A binder for this site on the Planctomycetales ribonuclease VapC had to deal with two kinds of chemistry at once. Helices presented leucine, methionine, alanine, valine and phenylalanine, which are readily shielded from water. Close by lay lysines, an arginine, glutamines and exposed backbone, which give up their water cheaply only when offered another polar partner.

The target sequence was: MHPRTLLDTDVLSGLMKRNQTALNRARKYLSIHQSFTISLMTRFELMRGLQVKQASAQLAAFAVFCNNNVVLPLNDNVIVRAAEIYADLYRRGALIPDADILIAATAIENDLVLATNNVDDFARIADLQIDNWLTSS

The starting binder was a nanobody with this sequence: QVQLQESGGGLVQAGGSLRLSCAASGNDIDDYAFGWYRQAPGKEREFVAGIASFFSGSADSVKGRFTISRDNAKNTVYLQMNSLKPEDTAVYYCAAEDGDYGLRYWGQGTQVTVSS

Here is the predicted structure of the unmutated complex.
Amino acid sequence: MHPRTLLDTDVLSGLMKRNQTALNRARKYLSIHQSFTISLMTRFELMRGLQVKQASAQLAAFAVFCNNNVVLPLNDNVIVRAAEIYADLYRRGALIPDADILIAATAIENDLVLATNNVDDFARIADLQIDNWLTSS
Amino acid sequence: QVQLQESGGGLVQAGGSLRLSCAASGNDIDDYAFGWYRQAPGKEREFVAGIASFFSGSADSVKGRFTISRDNAKNTVYLQMNSLKPEDTAVYYCAAEDGDYGLRYWGQGTQVTVSS
């Protein structure tokens, strides 16, 4: 079973570094869905790290990736959902970084499973389905 | 720790094609991304194309004409150059980027000369 999935930054970074578990999951996913999906937050996070390192080859590869795959916006629905998630986590004393909240809200509002290695943080969010492409199922 | 050796340069007529090779060796080379750069006389070195895993891209000036690829079994990176123009004349360098330090290693370069 291969549900529609949002890739977060650590999974995408693993693909670029040729992590074999991630590559195997990616191949299976593309046999069904034709393209990957990431959030605009993940685009920002990967680009900023590559810019700091002056990694021109990886930046060029990532730009083509973004052009050939789906990059979801931070629209009003996502922002409203992110604020609700923030408030719930705040009241429970379980806050996670704002970028992660925005990624989770993107997944929920677009009916996507979130592929991440940061399972413990994201598990705090109700209504979020999580998968880990960096570990064997 | 990583060594890069370019080959395949030479003289070619405008409109022609040429394939450059970059043989890579060293520790953990499977984890590296690779790029091709070029430097024309009197100009600064400029990025041409890059590959990271199965993702790749090229600079606008060569888009549609140059393609980067990698053969992991041979540890070799290629630059296929088609529809060559005199302005493509330069020394072409292979470079390796790692995930922690970015751009770290350079080859010696191979000359490409495109005559009109």

All the structures and effects on binding described here were predicted by computation, and none was measured. Residues are numbered sequentially along each chain, without an antibody numbering scheme. At each step a script made one or more swaps in the template, meaning the best binder so far.

In the starting model, the binder's CDR2 loop laid Phe54 and Phe55 on nonpolar target residues, while its CDR3 made hydrogen bonds through Glu97 and Gly99. Binder Ala33 in CDR1 and Phe47 in the framework leaned on the helix beginning at target Ser56.

The first step, p.Ser53Lys, came out far behind in the prediction. In CDR2, Ser53 had hydrogen-bonded to the backbone of target Leu15 and rested against Met16. With lysine there, the binder could not be placed reliably. A charged side chain was probably hard to accommodate between those nonpolar residues and the target's positive Arg18.

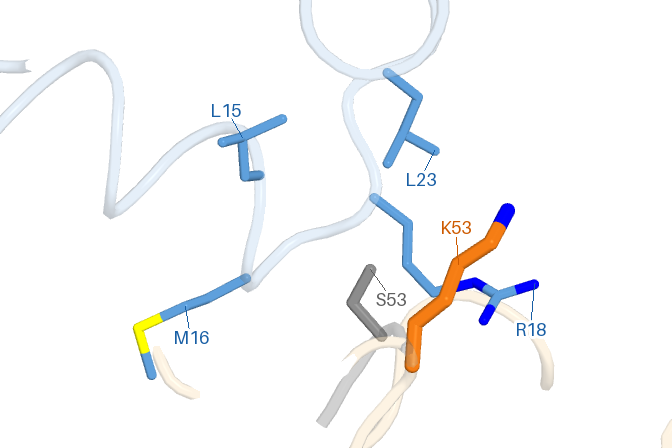
The p.Ser53Lys swap, with the old side chain in gray, the new one in orange, and target Leu15, Met16, Arg18 and Leu23 in blue. Here and below, any dashes link polar atoms that lie close in one sampled model; the discussion ignores those that don't recur across predictions.

In CDR3, p.Glu97Ser was strongly disfavored by the calculation. The glutamate had hydrogen-bonded to the backbone of target Ser56, Ala57 and Gln58, and to the Gln58 side chain. The first turn of a helix exposes backbone NH groups, which a carboxylate is well suited to cap. Serine, short and neutral, presumably could not do so, and no dependable complex emerged.

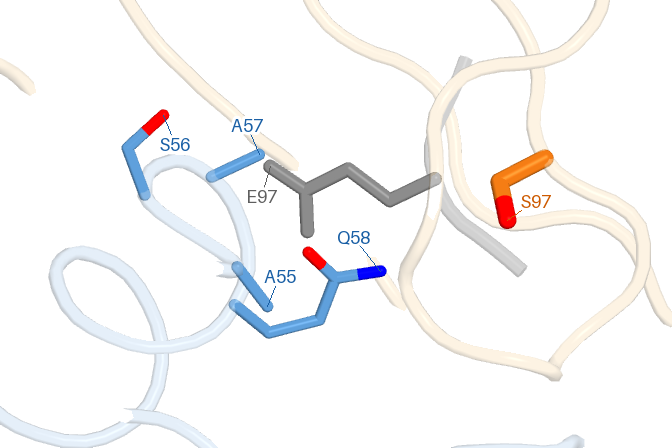
The p.Glu97Ser swap beside target Ala55, Ser56, Ala57 and Gln58.

The CDR1 swap p.Phe34Met gave a much poorer predicted binder. Phe34 had only grazed target Ala57, yet the variant had no well-defined placement. The contacts did not explain so large an effect.

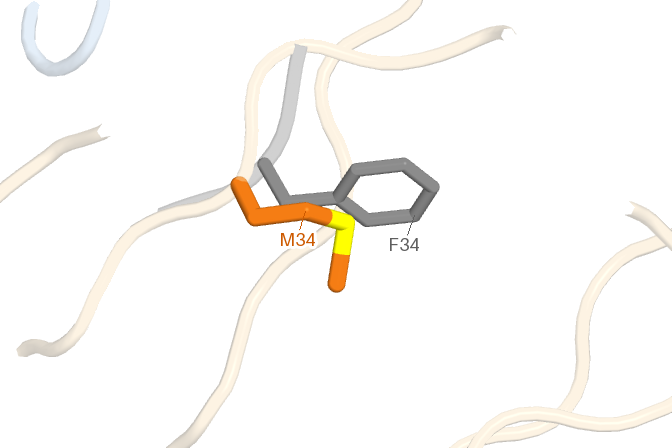
The p.Phe34Met swap, with no target residue near enough to be drawn.

With p.Gly57Ile, the modelled interaction got much weaker. This CDR2 glycine had sat just within reach of target Ala60, Ala61 and Val64, and the variant's position was uncertain. A branched side chain may have crowded the helix, or the loop may have needed the backbone freedom of glycine.

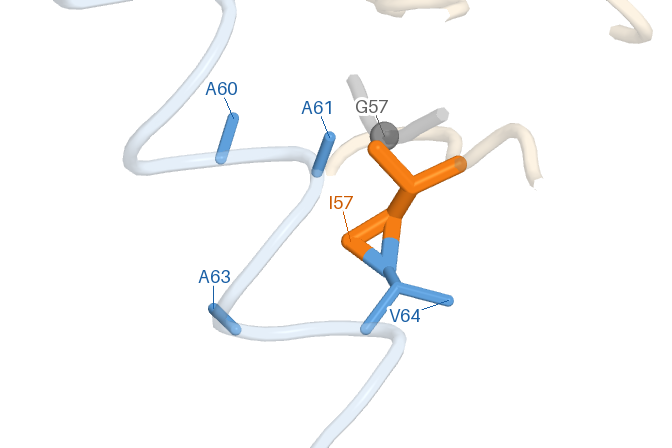
The p.Gly57Ile swap facing target Ala60, Ala61, Ala63 and Val64.

The combination p.Asp30Gly/p.Ser53Asp/p.Gly57Leu/p.Leu103Gln was expected to reduce affinity sharply. It replaced the hydrogen-bonding Ser53 and again put bulk at binder position 57. It also altered Asp30, which had brushed target Arg18, and Leu103, which had brushed target Lys53 and Gln54. No trustworthy arrangement was found, and the loss could not be assigned to any one swap.

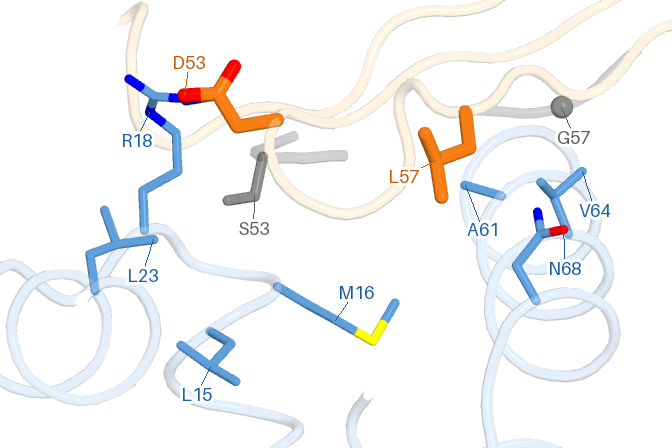
The p.Ser53Asp/p.Gly57Leu swaps among target Leu15, Met16, Arg18, Ala61 and Val64.

Next, p.Phe55Tyr/p.Ser56Ala came out far ahead in the prediction and became the template. Phe55 had lain against target Leu12, Leu15, Met16, Ala61 and Phe65, whereas Tyr55 lay along Ala61, Val64, Phe65 and Asn68. Binder Ala56 kept only a light touch on target Val64. Elsewhere, the hydrogen bond from binder Ser53 moved to the backbone of target Met16, and binder Leu103 gained a backbone-to-backbone bond with target Lys53. Tyrosine plausibly suited a spot where nonpolar surface met polar side chains, although the two swaps were not tested apart.

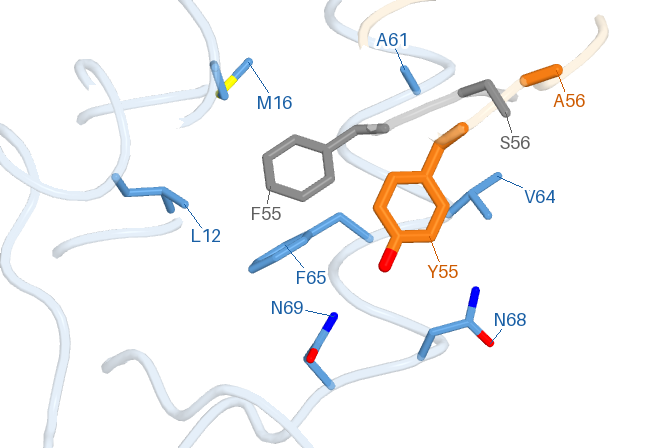
The p.Phe55Tyr/p.Ser56Ala swaps with target Met16, Ala61, Val64, Phe65, Asn68 and Asn69.

On that template, p.Phe34Met/p.Ser53Leu/p.Gly99Leu/p.Tyr101Thr made a better predicted binder, and all four swaps were carried forward. Gly99 had offered a backbone hydrogen bond to target Lys53, while Leu99 instead nestled against target Lys17 and Gln58. Leu53 traded the serine's hydrogen bond for loose contact with target Leu15, Met16, Arg18 and Leu23. Binder Met34 and Thr101 hardly met the target, like the residues they replaced.

The surroundings adjusted too. Binder Asp30 gained a salt bridge with target Arg18, and the backbones of Asp98 and Asp100 bonded to target Gln58 and Lys53, respectively. Binder Ala52 and Tyr55 lost some packing, and Leu103 lost its backbone bond. Notably, Met34 had been strongly disfavored alone in the starting design, so the cost of a swap seemed to depend on its company.

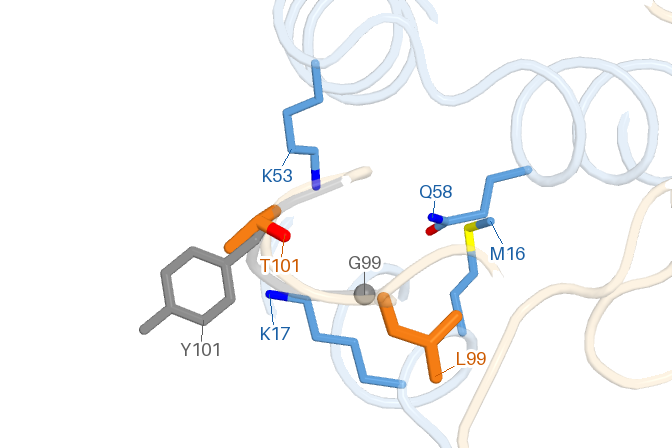
The p.Gly99Leu/p.Tyr101Thr swaps near target Met16, Lys17, Lys53 and Gln58.

The calculation heavily disfavored p.Glu97Met. Methionine has roughly the reach of glutamate but cannot reproduce its hydrogen bonds to target Ser56, Ala57 and Gln58, and the binder found no settled position. Taken with the serine result, this suggested that the carboxylate itself mattered and that length was no substitute.

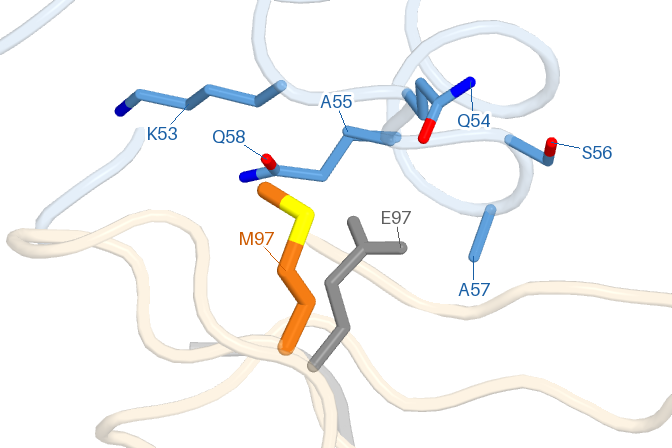
The p.Glu97Met swap beside the target stretch from Lys53 to Gln58.

After p.Ile29Val/p.Asp30Asn/p.Ser58Tyr/p.Arg104Lys, predicted binding was about the same, and the template was retained. Asn30 exchanged the salt bridge and packing with target Arg18 for a hydrogen bond from its own backbone. Lys104 kept the arginine's bond to the backbone of target Gln54. Binder Val29 made no lasting contact, Tyr58 skimmed target Ala60, and Tyr55 regained target Asn68. These changes were either individually minor or offset one another.

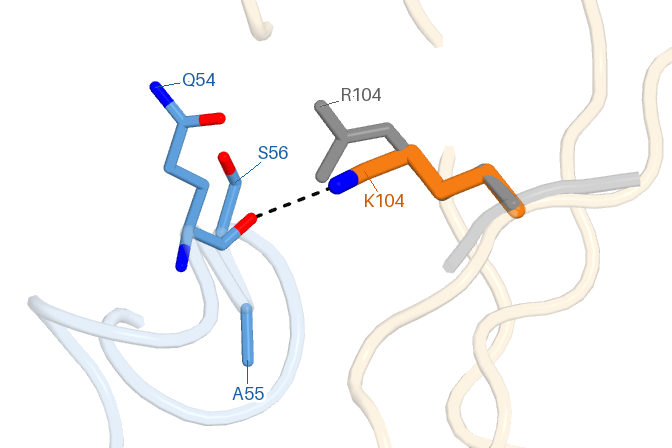
The p.Arg104Lys swap with target Gln54, Ala55 and Ser56.

The reversion p.Leu99Gly made the modelled interaction far weaker. Glycine recovered its backbone bond to target Lys53, but the packing against target Lys17 and Gln58 disappeared, as did the bond from binder Asp98 to Gln58. This step isolated one member of the earlier group of four. Leucine probably helped by covering the hydrocarbon stems of those polar side chains and steadying CDR3.

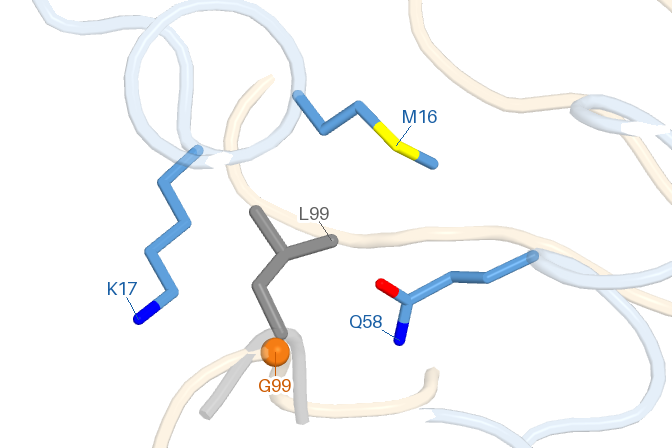
The p.Leu99Gly swap next to target Met16, Lys17 and Gln58.

At the base of CDR2, p.Gly50Leu fell far behind in the prediction. Gly50 had made glancing contact with target Ala57, and the variant could not be docked with any certainty. There was probably too little room for leucine so near the helix.

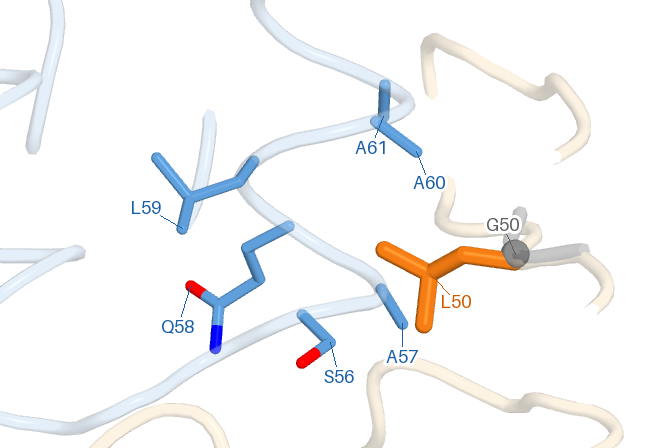
The p.Gly50Leu variant laid onto the template's pose, with target Ser56 through Ala61.

The pair p.Ala33Leu/p.Phe54Tyr was expected to reduce affinity greatly. In the template, Ala33 rested on target Gln58, while Phe54 only just reached target Leu23. Crowding at position 33 was a reasonable suspicion, but with two swaps and no reliable structure it remained unproven.

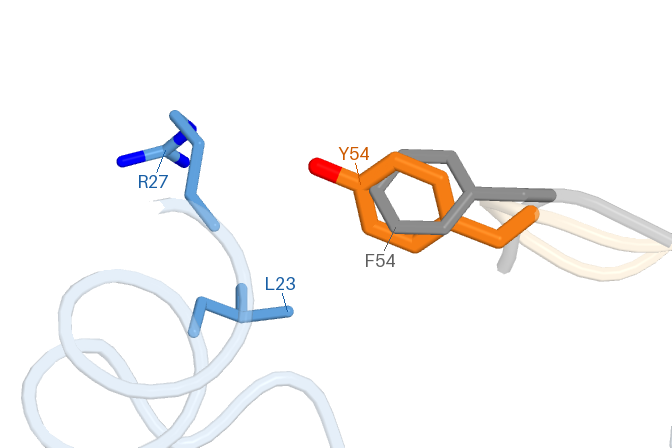
The p.Phe54Tyr swap, with the variant laid onto the template's pose, near target Leu23 and Arg27.

The step p.Gly35Ala/p.Tyr55Trp/p.Glu97Ala/p.Arg104His produced a far poorer predicted binder, with no clear binding mode. Removing the Glu97 carboxylate could have been enough, judging from the single swaps there. The step also replaced Tyr55, which in this template hydrogen-bonded to target Asn69, along with Arg104, the partner of target Gln54, and Gly35, a marginal neighbor of target Ala57.

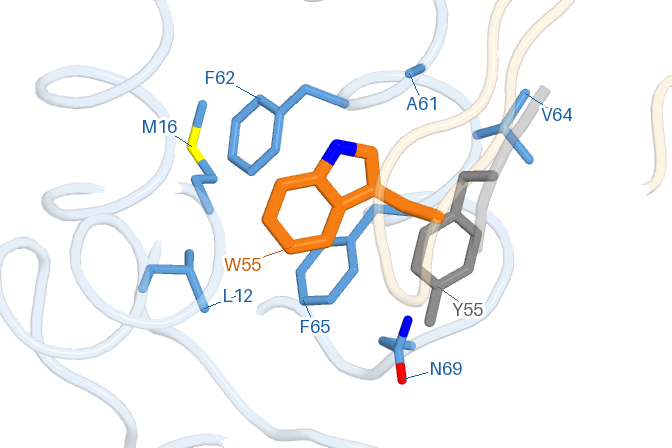
The p.Tyr55Trp swap amid target Met16, Ala61, Val64, Phe65 and Asn69.

The set p.Leu53Asn/p.Ala56Phe/p.Leu99Gly/p.Asp100Gly was disfavored by a wide margin in the calculation. It stripped CDR3 of the Leu99 packing and of a salt bridge between Asp100 and target Lys17. In CDR2, it made position 53 polar and put a large ring near target Val64. No convincing complex resulted. Losing Leu99 had already proved costly alone, so the share of the other swaps was unknown.

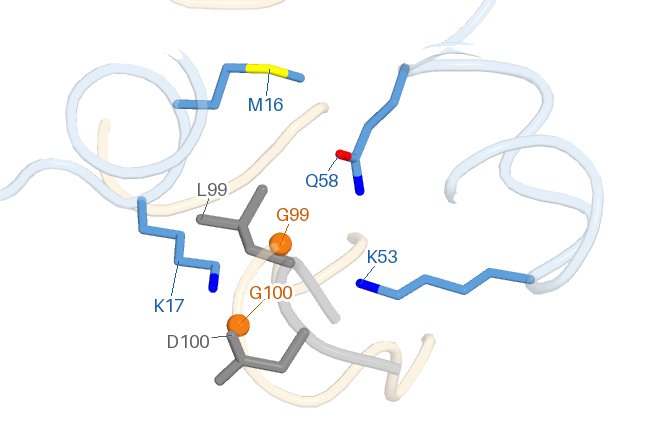
The p.Leu99Gly/p.Asp100Gly swaps with target Met16, Lys17, Lys53 and Gln58.

With p.Phe54Tyr/p.Tyr55Arg/p.Leu99Tyr/p.Asp100Tyr, the modelled interaction became much weaker. Tyr54 settled against target Met16, Ala61, Phe62 and Phe65 and bonded to the Gln58 backbone. Arg55 kept the tyrosine's packing partners but lost the bond to target Asn69. Tyr99 no longer covered target Lys17, and Tyr100 could not form a salt bridge with it. Those losses, or a charge laid on nonpolar surface, may have outweighed the new contacts.

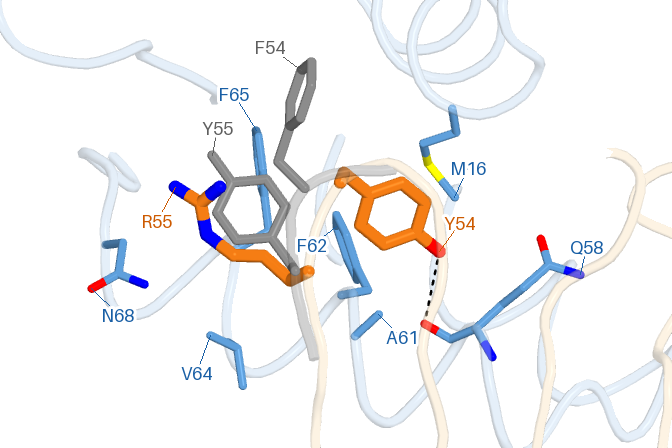
The p.Phe54Tyr/p.Tyr55Arg swaps against target Met16, Gln58, Ala61, Phe62, Val64 and Phe65.

The prediction put p.Asp30Asn/p.Ala33Tyr/p.Ala52Trp/p.Tyr55Trp far behind the template. Tyr33 spread over target Ala57, Gln58 and Ala61, Trp52 occupied the patch around target Met16 and Phe65, and Trp55 shifted toward target Phe36. Asn30 held target Arg18 by a hydrogen bond in place of the salt bridge. Meanwhile, the binder's framework residues Tyr37 and Phe47 lost their packing on target Ser56, and Phe47 also left Ala57. The added bulk may have levered the framework away from the helix.

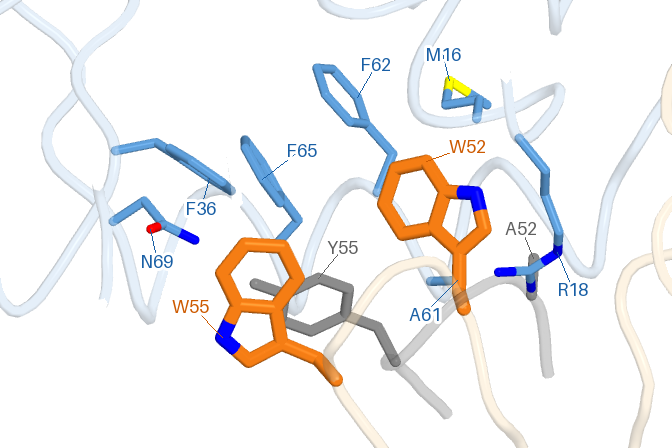
The p.Ala52Trp/p.Tyr55Trp swaps with target Met16, Phe36, Ala61, Phe62 and Phe65.

The single swap p.Phe54Glu was expected to enhance affinity, and it entered the template. Phe54 had by then kept only a faint contact with target Leu23, and Glu54 made no persistent contact at all. The bond from binder Tyr55 to target Asn69 was also lost, so the contacts did not account for the gain. Possibly a largely exposed position was better served by a well-hydrated side chain.

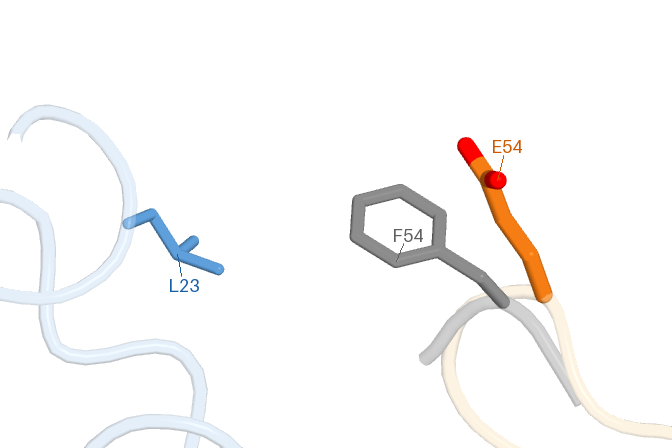
The p.Phe54Glu swap near target Leu23.

The pair p.Asp30Asn/p.Arg104Lys left the modelled interaction essentially unchanged and was not adopted. Asn30 kept the packing and backbone hydrogen bond with target Arg18 while giving up the salt bridge, and Lys104 still bonded to the backbone of target Gln54. The salt bridge apparently added little, as is common for charge pairs exposed to water.

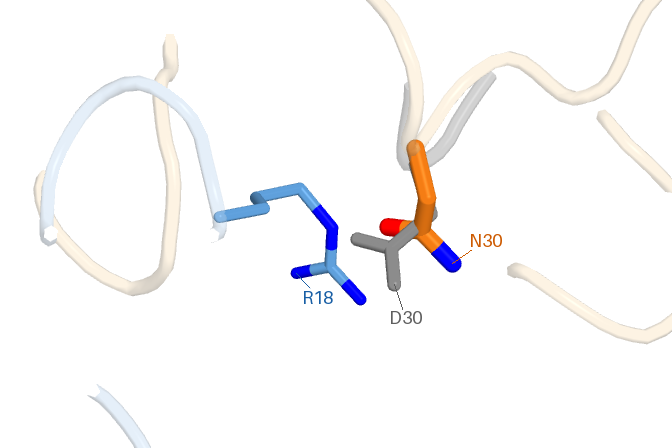
The p.Asp30Asn swap beside target Arg18.

The best design overall therefore carried p.Phe34Met/p.Ser53Leu/p.Phe54Glu/p.Phe55Tyr/p.Ser56Ala/p.Gly99Leu/p.Tyr101Thr. It was a far better predicted binder than the starting nanobody, and its interface was modelled with confidence.

Its sequence was: QVQLQESGGGLVQAGGSLRLSCAASGNDIDDYAMGWYRQAPGKEREFVAGIALEYAGSADSVKGRFTISRDNAKNTVYLQMNSLKPEDTAVYYCAAEDLDTGLRYWGQGTQVTVSS

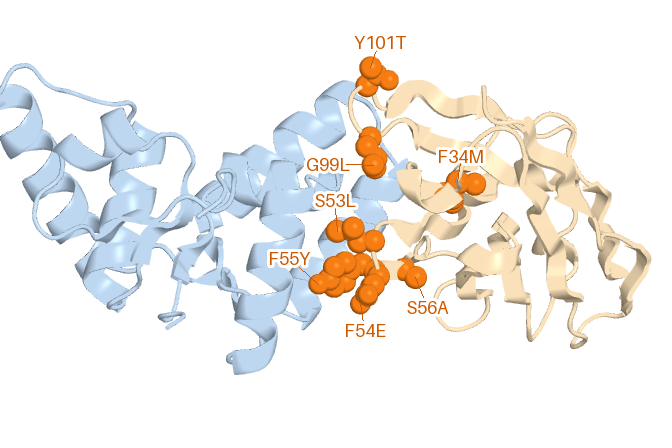
The whole final complex, with the target in pale blue, the binder in pale orange, and side chains that differ from the start as orange spheres.

The predictions favored a binder anchored through CDR3, with Glu97 capping the target helix at Ser56 to Gln58 and Leu99 covering target Lys17 and Gln58. Single swaps supported both. Binder Asp100 added a salt bridge to target Lys17, and framework Tyr37 and Phe47 supported the helix, though none of these was tested alone. In CDR2, the favored designs had tyrosine at 55 against target Ala61, Val64 and Phe65, alanine at 56 and leucine at 53, each introduced alongside other swaps. At the peripheral position 54, glutamate was preferred to phenylalanine. Binder position 30 accepted aspartate or asparagine, and 104 accepted arginine or lysine.

The calculations disfavored removing the binder's carboxylate at 97 or its leucine at 99, placing lysine at 53, and putting bulky residues in place of Gly50 or Gly57. Combinations that enlarged Ala33 or Ala52, or put tryptophan or arginine at 55, also fell behind, even when they made new contacts. In the models, this target preferred small residues where the binder passed close to its helix, a carboxylate at the start of that helix, and moderate nonpolar packing alongside.